Biochemist: How does a nanobody grip a patch of the ribonuclease P protein component where charged side chains, exposed loop backbone and greasy residues lie side by side? Whatever polar group it covers gives up water and needs a new partner.

The target sequence: MQSRFRLSEDKRFAEIHREGLSVANRLLVVRVLKNDLSHNRYAFMVSKRLGNAVTRNRIRRRLREVVRNTRLRNGWDAVFIVRKGAESADFGALRQSARNVLSRANILDKDSEKETL

The starting nanobody, numbered sequentially along the chain: QVQLQESGGGLVQAGGSLRLSCAVSGSSVSSYVMDWYRQAPGKQRELVASLGRNGYSLYADSVKGRFTITRDNAKNTVYLQMNSLKPEDTAVYYCHAERLIGRRTNPSEKYWGQGTQVTVSS

The two are predicted to dock like this:
């Protein structure tokens, strides 16, 4: 994921934790907060308890692929917190989980929802 | 051509209630994600409530349980019911509508209302 689309600042993570809006399902939590940019930024938090580096990087790559291929409202910072069970989910299940929380956070466009449903 | 007109603001005592309205003209309200933002003097505009095209509602933690966003498609209007109002809720409230155009991430249609003042006295 190109660096301009990456969240990396500790101060911004604290703001998202404190002021962000949260949506959860079985595999994921997403916290979202409006930014002042013309594009979205993402972080994918994958705990070491979910597996080794290979497993964790696979989960991150899959989630990056989902956000890259999903039409989203621009101007949002989104932190995905990956829950236990995601390490065993196939790509389709993880994609549906990500699209579900993004839709319920009102960031996913309705046309992209029709592609999922 | 699409216009948003807020109404229903005013002065209210703490603990009171107001219902804000956002009338949409020039397009169907159901075509948009409809948001309410607020801006207090000297502060950044903050999202208060959001109602997706799919019917999901989402609220800022500071208003959750007190505010309710709804849509009436027949009247082409979005409402914000505000209960148990606090002085901290004092702000100009803005209605906002957004939809993405086609399959591109840009451009999107975005529209803002002019705002309605809500003042909550102690």
């Amino acid at each position: 994921m190109q660096s301009r689309f990456r969240l990396s600042e500790d101060k911004r993570f604290a703001e998202i934790h404190r002021e962000g809006l949260s949506v959860a399902n079985r595999l994921l939590v997403v916290r979202v907060l409006k930014n002042d940019l013309s594009h979205n930024r993402y972080a994918f938090m994958v705990s070491k308890r979910l597996g080794n580096a290979v497993t964790r990087n696979r989960i991150r790559r899959r989630l990056r692929e989902v956000v890259r291929n999903t039409r989203l409202r621009n101007g949002w910072d989104a932190v995905f917190i990956v829950r236990k069970g995601a390490e065993s989910a196939d790509f389709g299940a993880l994609r549906q989980s990500a699209r579900n929380v993004l839709s319920r956070a009102n960031i996913l466009d309705k046309d992209s929802e029709k592609e999922t449903l | 051509q699409v216009q948003l007109q807020e109404s229903g603001g005013g002065l209210v005592q703490a603990g009171g209630s107001l219902r804000l309205s956002c009338a949409v003209s020039g397009s169907s309200v159901s075509s948009y994600v409809m948001d309410w933002y607020r801006q207090a003097p000297g502060k950044q505009r903050e999202l208060v409530a959001s109602l997706g095209r799919n019917g999901y509602s989402l609220y800022a933690d500071s208003v959750k349980g007190r505010f309710t966003i709804t849509r009436d498609n027949a009247k082409n209007t979005v409402y914000l019911q505000m209960n148990s109002l606090k002085p901290e809720d004092t702000a100009v409230y803005y209605c906002h509508a957004e939809r993405l155009i086609g399959r591109r991430t840009n451009p999107s249609e975005k529209y803002w209302g002019q705002g309605t003042q809500v003042t909550v006295s102690s």

Structural biologist: Every structure and outcome here is computed by a structure prediction model, with nothing measured in a lab. Each variant is compared with the parent, the best design so far.

Biochemist: What does E98L in the binder's CDR3 do?

Structural biologist: E98 lies against target R73 and forms a salt bridge with it. Leucine is predicted to destabilize the complex greatly, leaving no reliable binding geometry. It probably deprives the arginine of a needed countercharge.

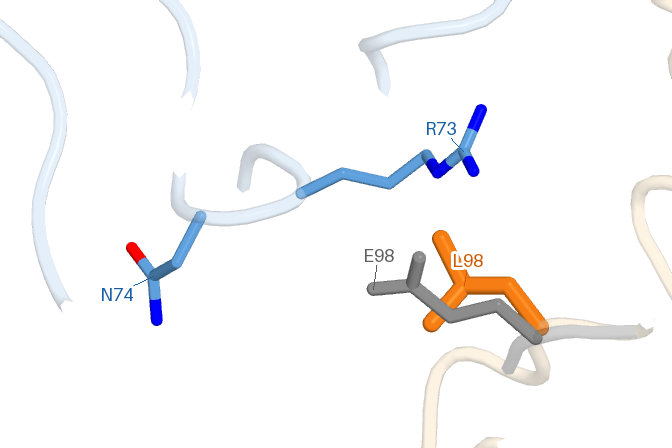
Binder E98L, laid onto the parent's pose near target R73 and N74, with the old side chain gray, the new one orange and target residues blue. The close-ups each come from a single predicted structure, whose polar contacts are dashed; only those that persist from model to model count as bonds in the text.

Biochemist: And Y59F in CDR2?

Structural biologist: Y59 only grazes target L21. Predicted affinity is essentially unchanged, so the parent stays. Phenylalanine grazes L21 too, and binder L47 gains contact with that leucine. The hydroxyl seems dispensable.

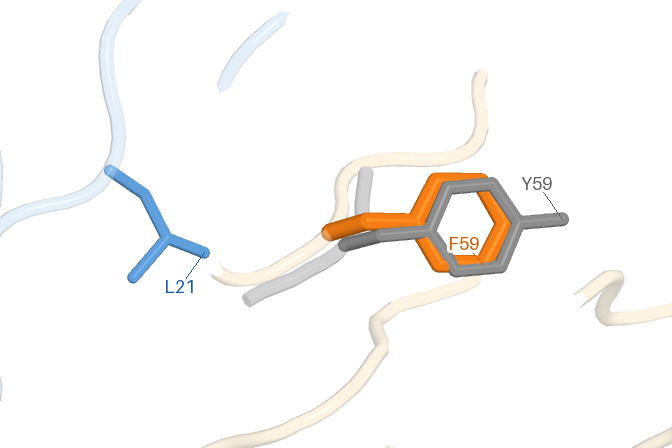
Binder Y59F beside target L21.

Biochemist: What about S57W, also in CDR2?

Structural biologist: S57 makes only marginal contact with target N106. The variant is predicted to bind far more weakly and has no dependable pose. So slight a contact doesn't explain that, though the bulky indole might disturb the shape of CDR2.

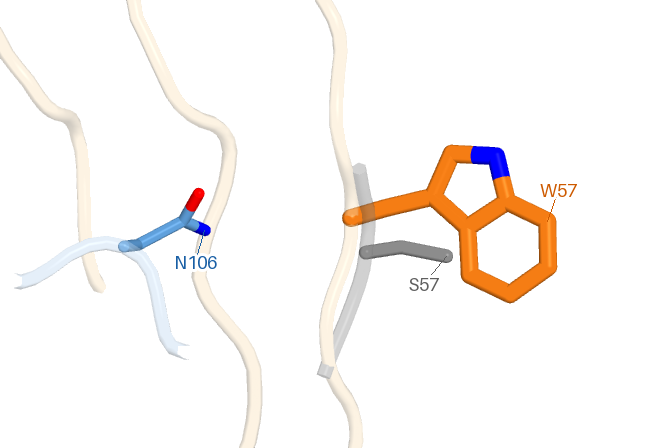
Binder S57W beside target N106.

Biochemist: How does L58V+T105S fare?

Structural biologist: L58 in CDR2 rests on target L21 and A105, while T105 in CDR3 makes a backbone hydrogen bond to target N74. The pair is expected to enhance affinity and becomes the parent. V58 keeps the leucine's partners. S105 keeps the N74 bond, meets target R71 and L72, and hydrogen-bonds to the L72 backbone. Elsewhere, binder L47 reaches target L21 and binder D61 pairs with target R31, while binder L100 leaves L72. Smaller side chains may allow closer seating, but neither change can be credited alone.

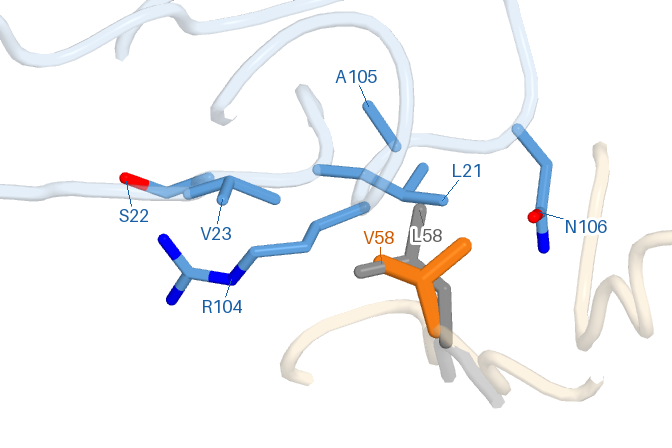
Binder L58V with target L21, V23 and A105 among its neighbors.

Biochemist: What happens with Y56I+E98T?

Structural biologist: Y56 in CDR2 leans on target R104 and makes a backbone hydrogen bond to target N106; E98 pairs with R73. Predicted affinity is much lower, and the model cannot place the binder with confidence. Losing the acid again could suffice, so the cost of replacing the tyrosine is unknown.

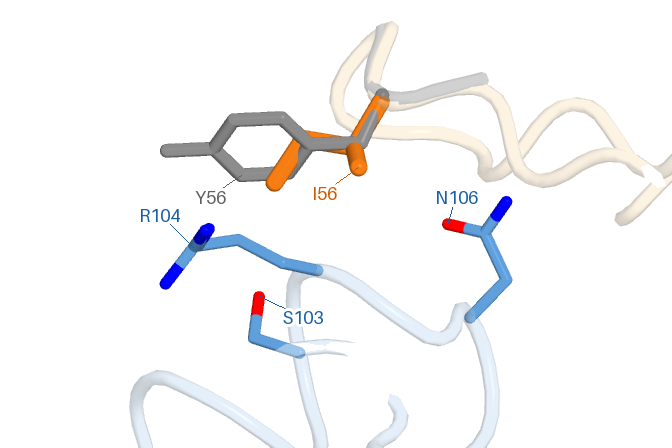
Binder Y56I, laid onto the parent's pose near target S103, R104 and N106.

Biochemist: And Y59F on the present parent?

Structural biologist: Y59 still just brushes target L21. Again the predicted affinity hardly moves, and the change is not kept. F59 makes the same glancing contact, as suits an apparently peripheral position.

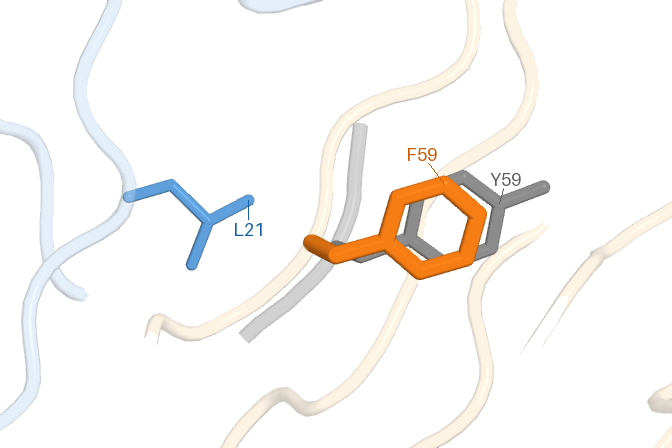
Binder Y59F next to target L21.

Biochemist: What does V33W in CDR1 do?

Structural biologist: V33 touches target R73. Tryptophan is predicted to stabilize the complex and is carried forward. It retains R73, extends to target N106, L108 and D109, and hydrogen-bonds to the N106 backbone. The indole probably bridges these two target loops, offering a flat face to the arginine and an NH to a carbonyl.

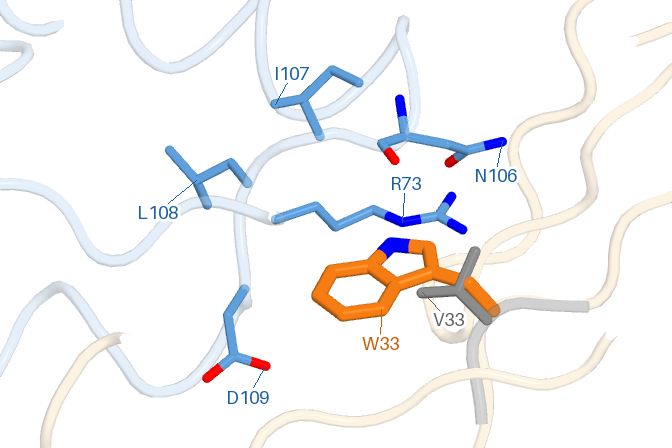
Binder V33W among target R73, N106, L108 and D109.

Biochemist: What about N106R, in the binder's own CDR3?

Structural biologist: Binder N106 hydrogen-bonds to target N74. The variant is predicted to bind about as tightly as the parent, which stays. R106 holds N74 through a backbone bond, which may be why the side chain matters little. Binder V58 gains contact with target N106, and binder R103 no longer lies against target E115.

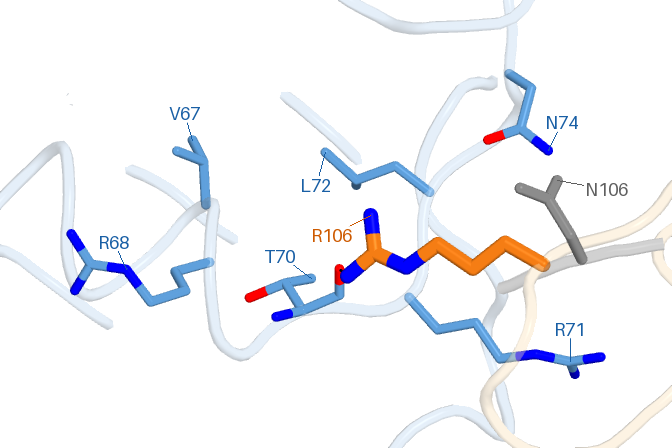
Binder N106R near target R71, L72 and N74.

Biochemist: How does W33D+L100R turn out?

Structural biologist: W33 spans target R73, N106, L108 and D109, and L100 in CDR3 sits against target R71 and D109. Together the changes are expected to reduce affinity sharply, with no trustworthy pose. Losing the indole, putting an acid near D109 or bringing an arginine near R71 could each contribute.

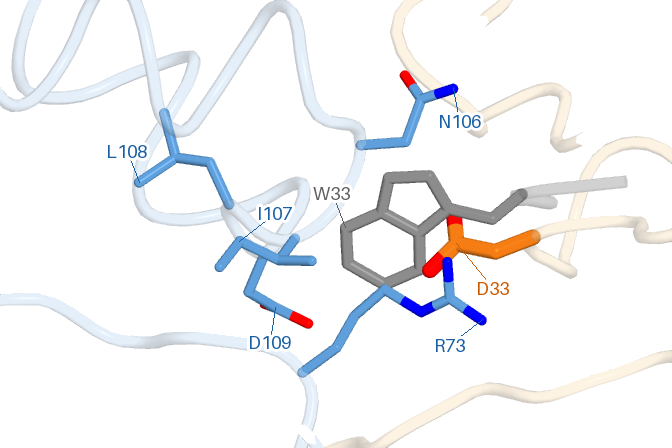
Binder W33D near target R73, N106, L108 and D109.

Biochemist: And V58N+E98Y?

Structural biologist: V58 contacts target L21 and A105, and E98 offsets the charge of R73. This variant is predicted to destabilize the complex severely, and its placement is uncertain. A polar amide likely suits that hydrophobic patch poorly, but the acid at 98 is gone too, so the effects cannot be separated.

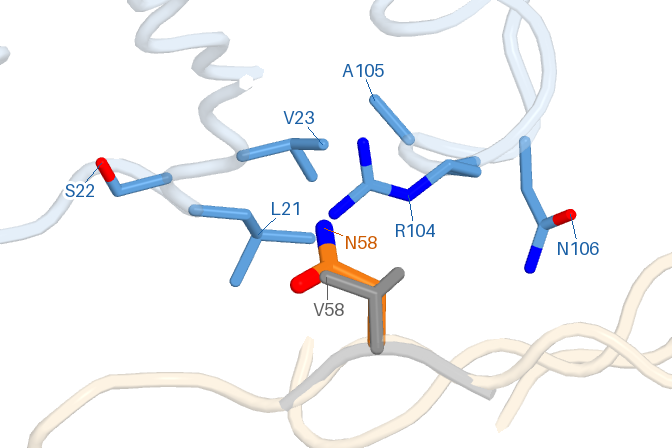
Binder V58N, laid onto the parent's pose near target L21, V23 and A105.

Biochemist: What does S50Q in CDR2 do?

Structural biologist: S50 hydrogen-bonds to target N106, with both a backbone and a side-chain bond. With glutamine, predicted affinity is lower. Q50 touches target L21, W76 and N106 but loses those bonds, and binder R103 slips off target E115. The longer side chain apparently trades well-placed polar pairing for less useful packing.

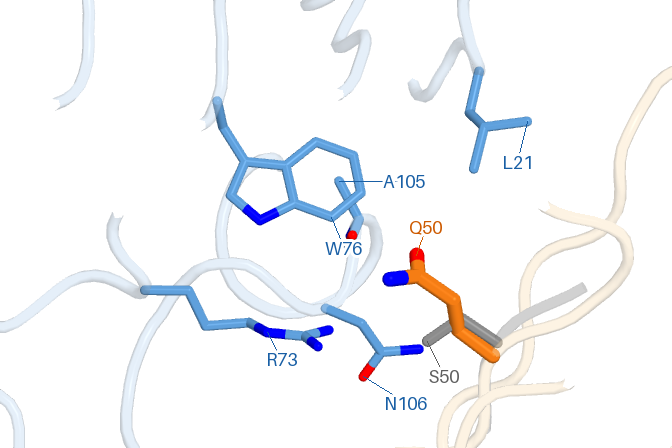
Binder S50Q among target L21, R73, W76 and N106.

Biochemist: What about W33S+N106G?

Structural biologist: W33 reaches from target R73 to the loop running from N106 to D109, while binder N106 bonds to target N74. The variant is predicted to bind much more weakly. S33 scarcely reaches R73, whereas G106 still has a backbone bond to N74. I suspect the missing indole, although glycine could also loosen CDR3.

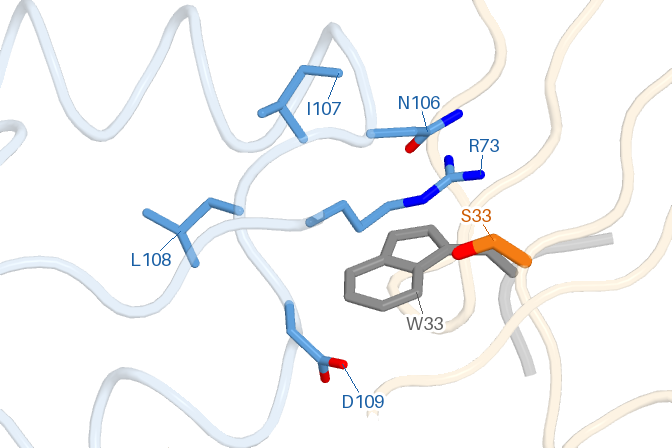
Binder W33S near target R73, N106, L108 and D109.

Biochemist: And W33N by itself?

Structural biologist: Here only the tryptophan changes, with its broad contact and its bond to the target N106 backbone. Asparagine is expected to reduce affinity greatly. N33 touches just R73; binder G52 loses its backbone bond to target N106, and binder R103 its contact with E115. A small polar group seems unable to span the gap.

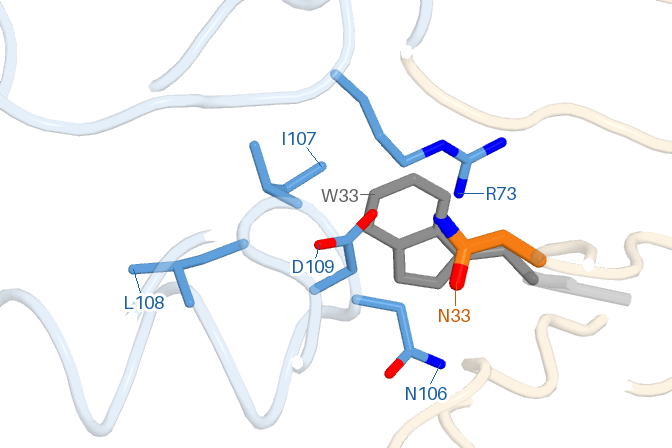
Binder W33N with target R73, N106, L108 and D109.

Biochemist: How does W33T+S105T fare?

Structural biologist: W33 links the two target loops, while in this parent S105 only skims target T70, R71, L72 and N74. Predicted affinity is far lower. T33 retains only R73, binder T105 just grazes R71, and binder R103 again leaves E115. That fits a need for a large ring at 33, though the change at 105 may share in the loss.

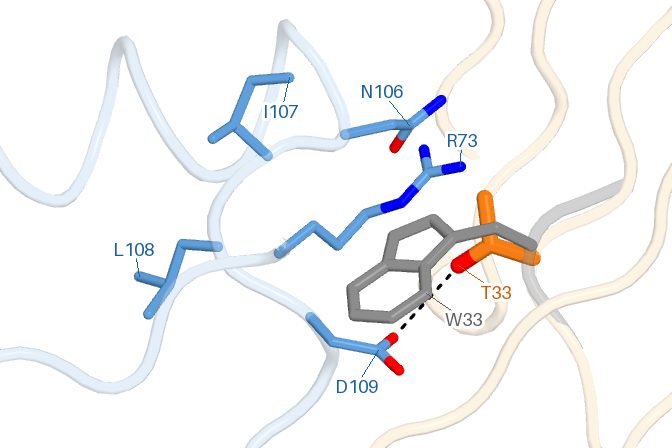
Binder W33T beside target R73, N106, L108 and D109.

Biochemist: What happens with W33Y?

Structural biologist: The indole lies against target R73, N106, L108 and D109 and bonds to the N106 backbone. Tyrosine is predicted to destabilize the complex, though less than asparagine. Y33 contacts R73 and N106, but hydrogen-bonds to the backbone of L108 and D109 instead. Binder L100 gains R73, and binder R103 loses E115. An aromatic ring seems to recover part of the fit, with tryptophan's breadth and NH placement suiting the site better.

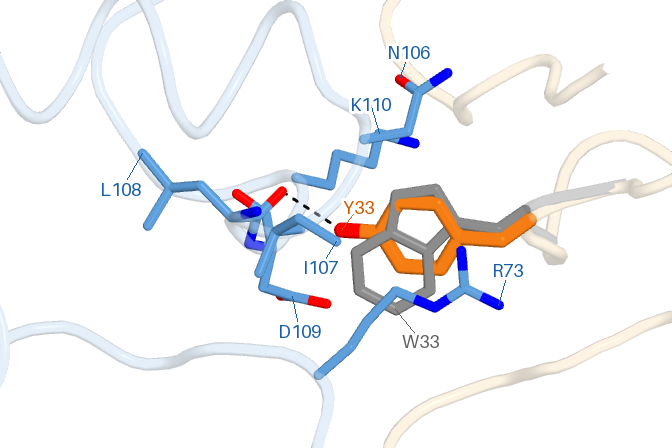
Binder W33Y among target R73, N106, L108, D109 and K110.

Biochemist: And E98D?

Structural biologist: E98 both lies along target R73 and forms a salt bridge with it. The aspartate variant is predicted to bind more tightly and becomes the parent. D98 keeps the salt bridge without the packing. Binder S50 gains a hydrogen bond to R73, binder Y37 meets target K34, and binder Y56 meets target S103. The shorter acid may let the surfaces settle closer. Binder R103 leaves E115 here too, so that contact looks dispensable.

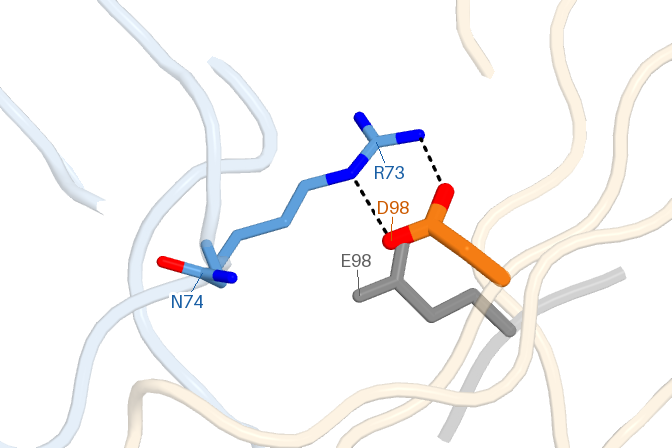
Binder E98D beside target R73 and N74.

Biochemist: Which design is best overall?

Structural biologist: The one carrying V33W+L58V+E98D+T105S. Its predicted affinity is much higher than the starting nanobody's, and its interface is modelled with confidence.

Its sequence: QVQLQESGGGLVQAGGSLRLSCAVSGSSVSSYWMDWYRQAPGKQRELVASLGRNGYSVYADSVKGRFTITRDNAKNTVYLQMNSLKPEDTAVYYCHADRLIGRRSNPSEKYWGQGTQVTVSS

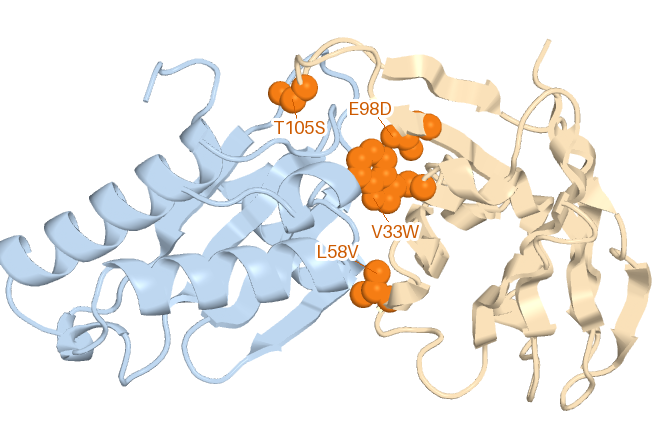
The whole final complex, with the target pale blue, the binder pale orange and side chains that differ from the start as orange spheres.

Biochemist: So what does this target want from a binder?

Structural biologist: The predictions favor surrounding target R73 with acids and an aromatic face. Binder D35 and D98 supply the charge, with aspartate preferred to glutamate at 98, and W33 reaches from that arginine to the target N106 loop. They also favor a small hydrogen-bonding residue at binder 50, where serine engages both R73 and N106, helped by backbone bonds from G52 and Y56 to N106.

Around that core, binder L47 and V58 cover target L21, binder R53 and D61 pair with target D109 and R31, and CDR3 makes backbone bonds to target R71 and N74, although these contacts are not tested in isolation. Valine at 58 and serine at 105 are supported only as a pair. Binder 59 tolerates phenylalanine, and binder 106 arginine. The predictions argue against removing the acid at 98, shrinking the ring at 33, lengthening 50 to glutamine or placing tryptophan at 57.